User: How can a binder cover a surface where greasy side chains lie among acids and bases, given that burying a charge without a partner is costly? That is the problem at this largely strand-built site on a DUF6314 domain-containing protein from Alphaproteobacteria.

The target sequence: MRLAEFEGRWRIDREIDDHLTGQKGRFEGAALFAPVADGLLYSENGVLSLGGQEMRAERRYLWRESGQGAQLLFADGRPFHFVDLTIPQPEASHDCPPDWYEVAYDFTAWPNWHATWHVTGPRKDYTMVSAFSRAGPLPK

The starting nanobody, numbered sequentially along its chain: QLQLVESGGGLVQAGGSLRLSCTASGSGYDLGWFRQGPGKEREFVAVILAVGGATYYVDSVKGRFTISRDNAKNTLYLQMNSLKSEDTAVYYCAALSGFPTGVDYWGKGTRVTVSS

Predicted structure:
Amino acid sequence: MRLAEFEGRWRIDREIDDHLTGQKGRFEGAALFAPVADGLLYSENGVLSLGGQEMRAERRYLWRESGQGAQLLFADGRPFHFVDLTIPQPEASHDCPPDWYEVAYDFTAWPNWHATWHVTGPRKDYTMVSAFSRAGPLPK
Amino acid sequence: QLQLVESGGGLVQAGGSLRLSCTASGSGYDLGWFRQGPGKEREFVAVILAVGGATYYVDSVKGRFTISRDNAKNTLYLQMNSLKSEDTAVYYCAALSGFPTGVDYWGKGTRVTVSS
């Protein structure tokens, strides 16, 4: 995989299982990987349904080109994690005390792919699965 | 015990803007704004995550309100634009838990009045 293959629009279907509260959630939305000077700016928006509540949700990351893959950065430039794009199912972690973030990516059914997050800490214990598919004709 | 102190409330004309602030006595929390209008139940307004900065909004404020945070100052903001009379409420800062819909701590609130 190369980072440029992510460019364009995606449909997101995300399931959340919050083990701390026993609640389950669903996010439905869209993402865009848009070119910037040193990678792709990832932005997502959609609707999160959780506990009978619907919320408009937004998120942004920079996927910076970095050797064999991408260095993900938060919107403020702080490092998040690295994704090795030479591996079909790369894994990463992020230590943000008091919480611990683990992610597993699966690119084996490209262009369909998913990311599985497990977040643990004194006030958090949840699993989140994000499934991505192309939002229309494949870009050239 | 986390302490949350809101400021920035006041009287503003419809169509105007106002910026709320909330200072937290500790770090590492997902933070949000809730509000309670006259004769109404307290309702969710917006949340921003501590890690990653994902944001969530009630539909009625999306595109008009912007939640943000300054982690170095442990400060949460709510920029409120295009204010309407139905935005009149006491606004509460909140510190959250779980996949963030549970509230662990509340601020005392700051009043916003939107006049026509």

Advisor: It has to match shape and charge together, so each variant is compared with the baseline, the best design so far. All structures and binding effects here are computed predictions rather than bench measurements.

User: Is tryptophan in place of the binder's Phe99 likely to strengthen binding?

Advisor: No, it is predicted to weaken it greatly. Phe99 nestles against the target's Ile16, Asp18, Leu48 and Tyr126, and its backbone hydrogen-bonds to Asp18. Tryptophan trades all this for target Met55, and the backbone bond from binder Gly98 to target Arg123 disappears. The larger ring probably does not fit.

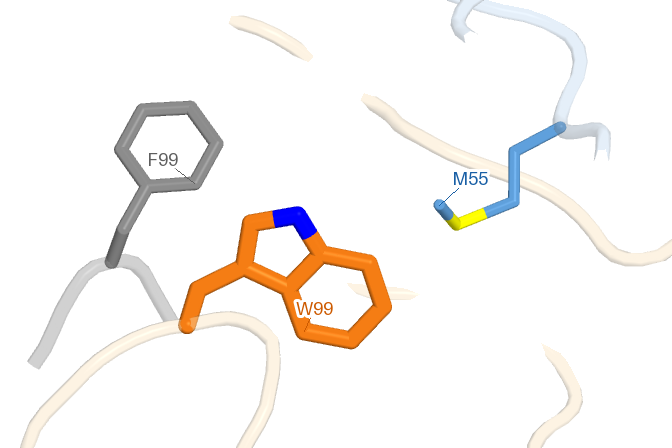
Tryptophan (orange) in place of Phe99 (gray), with target Met55 (blue) and the old binder laid onto the new pose. Throughout, dashed lines are the polar contacts of just the one model drawn; the description keeps to bonds found in a majority of the models.

User: Does serine in place of Thr101 make the nanobody bind better?

Advisor: No, predicted binding is far worse. Thr101 hydrogen-bonds to target Gln23 and rests against Leu50, whereas the serine variant cannot be placed reliably. Serine keeps the hydroxyl, so the missing methyl group may be what matters.

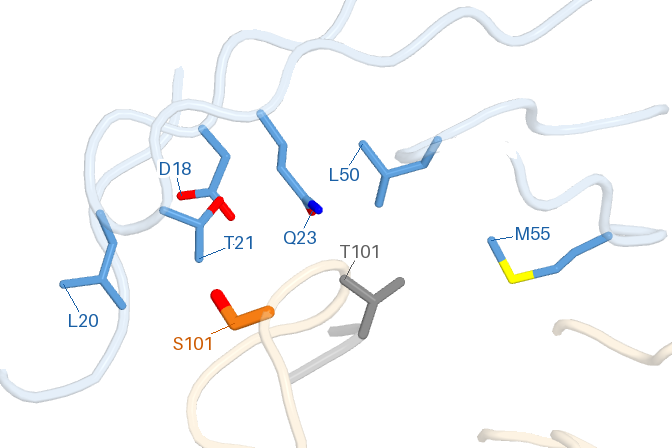
Serine in place of Thr101, laid onto the earlier pose, with target Asp18, Gln23 and Leu50.

User: Give a verdict on threonine in place of Gly28: tighter, looser or the same?

Advisor: Much looser, by prediction. Gly28 only grazes target Arg123. Threonine reaches target Pro98, but binder Gly98 loses its bond to Arg123, and binder Phe99 loses its Ile16 contact and Asp18 hydrogen bond. The added bulk may displace the loop carrying both.

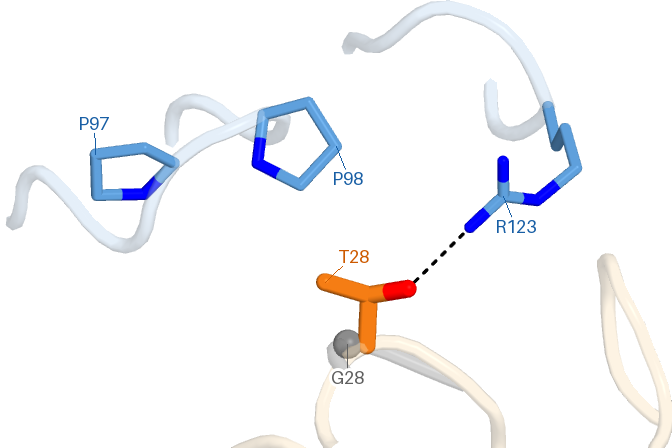
Threonine in place of Gly28, with target Pro97, Pro98 and Arg123.

User: Imagine the baseline with only glycine in place of Asp30. How would affinity compare?

Advisor: Expected affinity is far lower. Asp30 forms a salt bridge with target Lys124, and with glycine no dependable binding arrangement emerges. That charge pair plausibly anchors the binder.

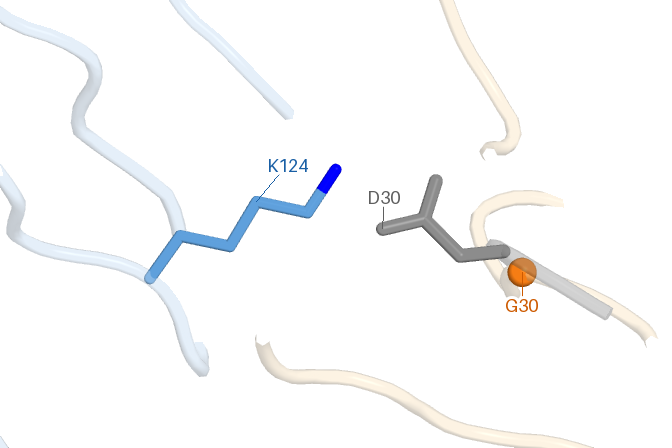
Glycine in place of Asp30, with target Lys124.

User: Is aspartate in place of Ser97 likely to help?

Advisor: No, modelled binding weakens. Serine hardly meets target Arg123. Aspartate lies against it and binder Pro100 gains target Leu50, but binder Phe99 stops packing against Asp18. Approaching an opposite charge apparently does not repay disturbing the loop.

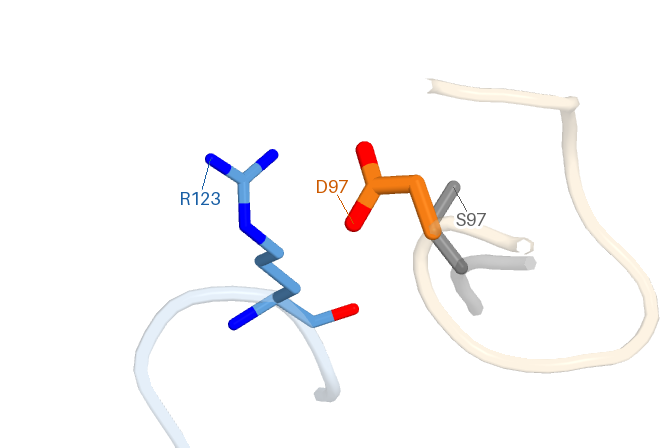
Aspartate in place of Ser97, with target Arg123.

User: Does arginine in place of Ser97 improve binding?

Advisor: No, it is predicted to bind worse. Arginine also presses against target Arg123, and neighboring binder residues gain target Met55, Leu50 and Thr21. However, the backbone bonds of binder Gly98 and Phe99 go, along with the Ile16 contact. Since both charges hurt, size is the likelier problem.

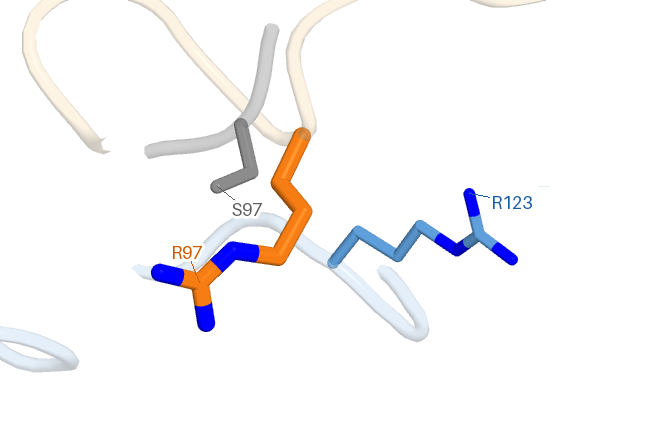
Arginine in place of Ser97, with target Arg123.

User: Tryptophan in place of Ser97: tighter, looser or the same?

Advisor: Far looser in the predictions. Serine's light touch on target Arg123 gives way to an uncertain complex. All three swaps suggest that this position needs a small side chain.

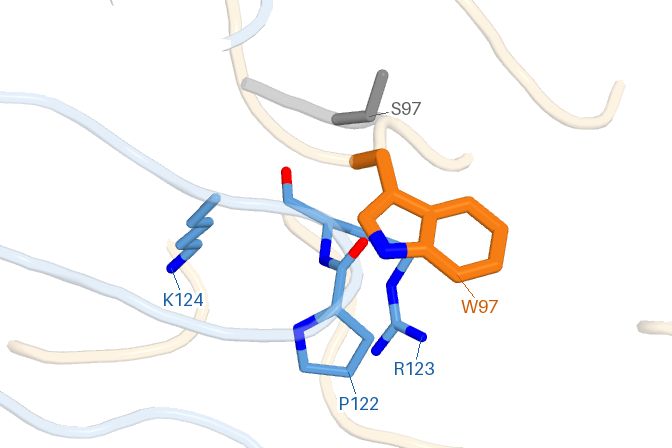
Tryptophan in place of Ser97, laid onto the earlier pose, with target Pro122, Arg123 and Lys124.

User: Suppose the only swap is asparagine in place of Ala54. What happens to affinity?

Advisor: Computed affinity falls steeply. Alanine's methyl group sits against target Arg59, while the asparagine variant finds no convincing fit. There may be too little room for an amide.

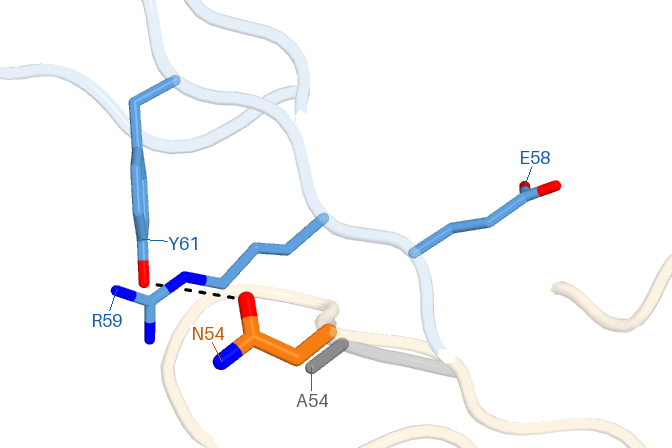
Asparagine in place of Ala54, with target Glu58, Arg59 and Tyr61.

User: Is valine in place of Tyr56 likely to strengthen binding?

Advisor: No, a large loss is predicted. Tyrosine spreads across the target's Leu48, Met55 and Ala57, and with valine the binder's placement becomes unreliable. Although hydrophobic, valine is probably too short to cover this patch.

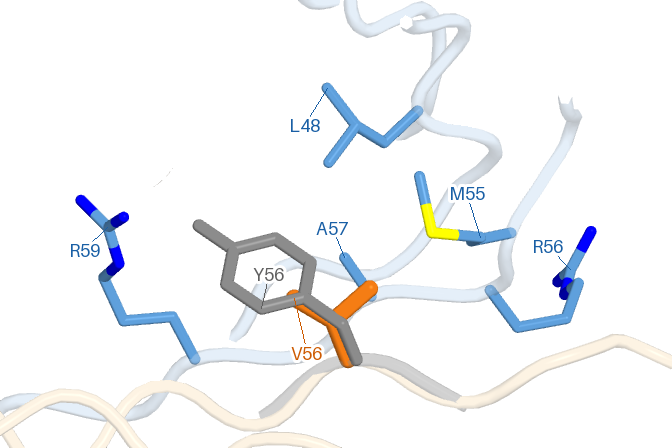
Valine in place of Tyr56, with target Leu48, Met55 and Ala57.

User: Does glutamate in place of Leu49 make it bind better?

Advisor: Yes, predicted binding goes up, and this becomes the baseline. Leucine merely brushes target Arg59, whereas glutamate forms a salt bridge with it. Binder Phe44 also gains target Gln53, though Gly98 loses its backbone bond. Giving the arginine a charged partner likely outweighs that loss.

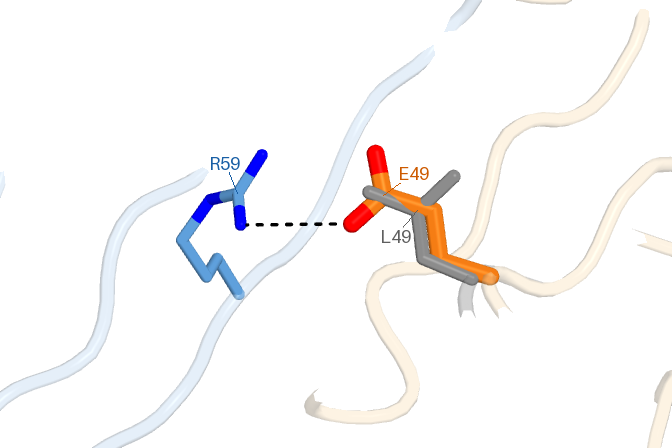
Glutamate in place of Leu49, with target Arg59.

User: What is the verdict on lysine in place of Ala54?

Advisor: Much looser, as modelled. Alanine fits against target Arg59, but lysine yields no trustworthy complex. Repulsion could contribute, yet neutral asparagine also fares badly, so crowding better explains both.

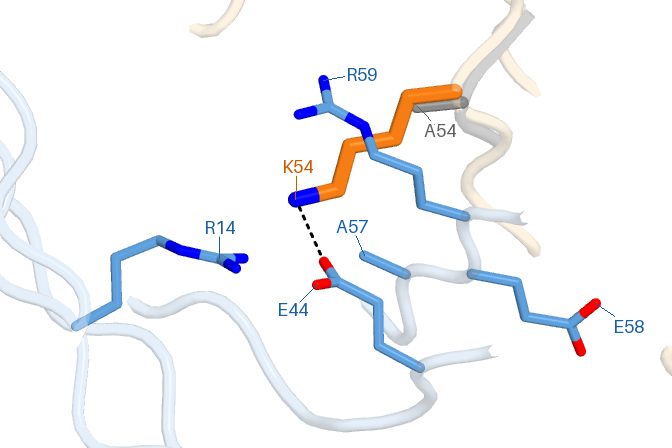
Lysine in place of Ala54, with target Ala57, Glu58 and Arg59.

User: Picture the baseline with tyrosine in place of Thr55. How does affinity compare?

Advisor: Predicted affinity is roughly unchanged, so threonine stays. The backbone bond to target Glu58 survives, and both the new tyrosine and binder Tyr57 add packing and hydrogen bonds there. Meanwhile, binder Lys62 loses its salt bridge to Glu58, and binder Phe44 leaves Gln53. Gains and losses seem to cancel.

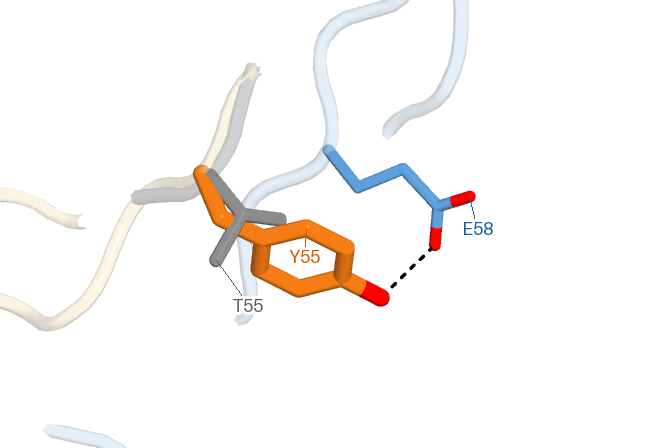
Tyrosine in place of Thr55, with target Glu58.

User: Is glutamate in place of Thr101 likely to tighten binding?

Advisor: No, it is expected to weaken it. Thr101 has no consistent target partner in this baseline, and glutamate only skims Gln23 and Leu50. Binder Phe99 shifts from target Ile16 and Leu50 to Met55. Together with the serine result, this suggests that threonine's branched shape helps position the loop.

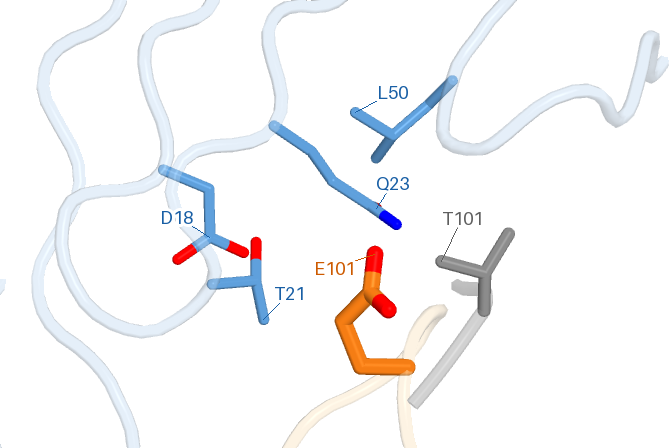
Glutamate in place of Thr101, with target Asp18, Thr21, Gln23 and Leu50.

User: Does arginine in place of Glu49 improve binding?

Advisor: No, computed binding is far worse. The salt bridge to target Arg59 vanishes, and the new positive charge lands near target Lys124. Binder Tyr56 also loses a hydrogen bond it makes to Arg59 in the baseline. Glutamate beats both leucine and arginine, as would suit these basic surroundings.

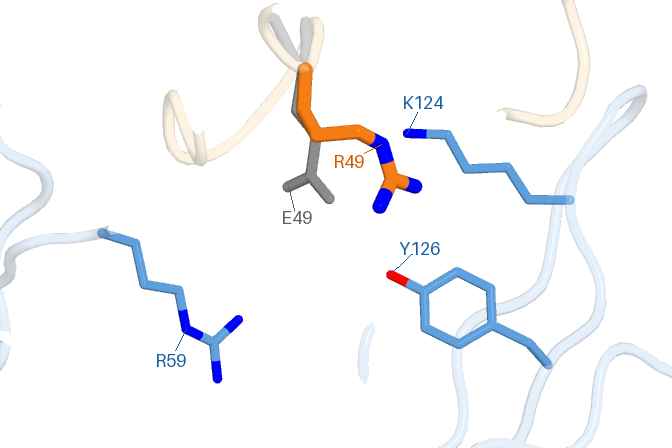
Arginine in place of Glu49, with target Arg59, Lys124 and Tyr126.

User: Glutamine in place of Tyr56: tighter, looser or the same?

Advisor: Far looser, by prediction. Glutamine still touches target Leu48 and Ala57 but gives up Met55 and the hydrogen bond to Arg59, although binder Gly98 regains its backbone bond. As with valine, the likely deficit is the breadth and reach of tyrosine's ring.

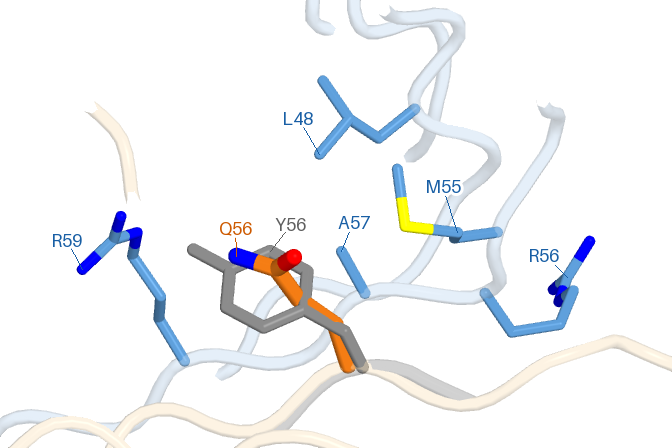
Glutamine in place of Tyr56, with target Leu48, Met55, Ala57 and Arg59.

User: Imagine arginine in place of Gly102 as the sole difference. How would affinity compare?

Advisor: Predicted affinity is higher, and the swap joins Glu49 in the baseline. Glycine makes no lasting contact, while arginine lies against target Thr21, and binder Gly98 recovers its bond to Arg123. No new salt bridge appears, so the benefit may owe more to reach or a steadier loop than to charge.

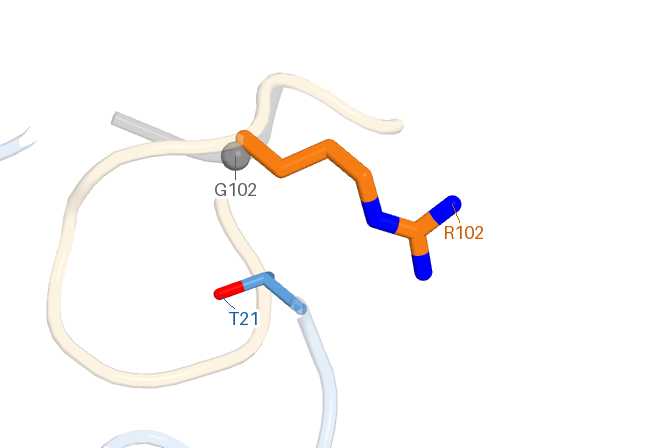
Arginine in place of Gly102, with target Thr21.

User: Is isoleucine in place of Pro100 likely to strengthen binding?

Advisor: Yes, stronger binding is predicted, and this swap is carried forward too. Proline lacks a steady partner, whereas isoleucine meets target Met55. Binder Thr101 now hydrogen-bonds to target Asp18 and packs against it and Thr21, though Phe99 leaves Leu50. Hydrophobic contact and release from proline's backbone constraint could both contribute.

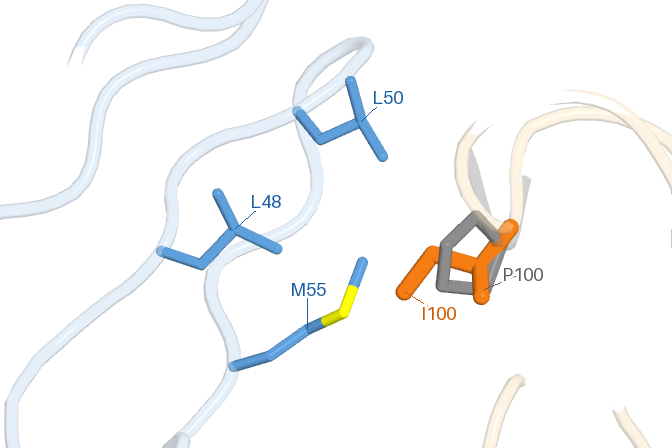
Isoleucine in place of Pro100, with target Leu48, Leu50 and Met55.

User: Does aspartate in place of Gly98 make it bind better?

Advisor: No, modelled binding is worse, so glycine stays. The backbone bond to target Arg123 holds, but the new side chain presses against target Leu20 and Asp18, bringing two negative charges together. Binder Thr101 loses its packing against Asp18 and Thr21 and a backbone bond to Gln23. Repulsion and crowding are both plausible causes.

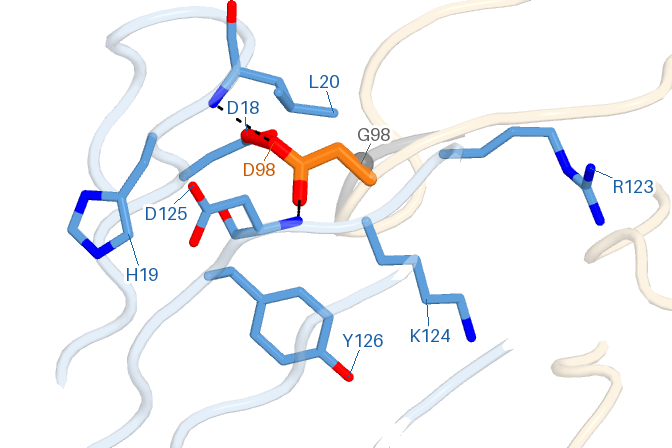
Aspartate in place of Gly98, with target Asp18, Leu20 and Arg123.

User: Which design comes out best overall?

Advisor: The one with glutamate in place of Leu49, isoleucine in place of Pro100 and arginine in place of Gly102. It is predicted to bind far better than the start, with a confidently modelled interface.

Its sequence: QLQLVESGGGLVQAGGSLRLSCTASGSGYDLGWFRQGPGKEREFVAVIEAVGGATYYVDSVKGRFTISRDNAKNTLYLQMNSLKSEDTAVYYCAALSGFITRVDYWGKGTRVTVSS

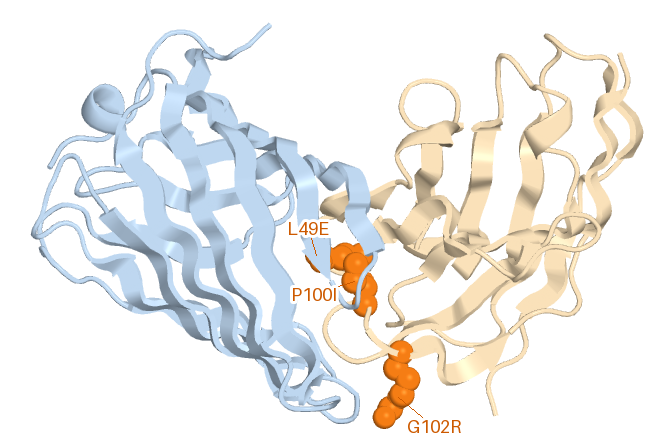
The whole final complex, with the target pale blue, the binder pale orange and the side chains that differ from the start as orange spheres.

User: What does this target want from a binder?

Advisor: The predictions favor well-fitted hydrophobic side chains: binder Phe99 against Ile16, Leu48 and Tyr126, binder Tyr56 across Leu48, Met55 and Ala57, and binder Ile100 against Met55. Binder Phe44 and Val51 add packing, though no swap tests them. Backbone bonds tie binder Thr55, Tyr57 and Gly98 to target Glu58, Arg56 and Arg123, respectively.

They also favor acids at binder positions 30 and 49, facing target Lys124 and Arg59, with threonine at 101 beside target Asp18 and Gln23, and arginine at 102 along target Leu20 and Thr21.

They argue against enlarging the binder's small residues at 28, 54, 97 and 98, putting a bigger ring at 99, or removing the ring at 56. Like charges are disfavored too, whether a base at binder position 49 near target Lys124 or an acid at 98 near target Asp18.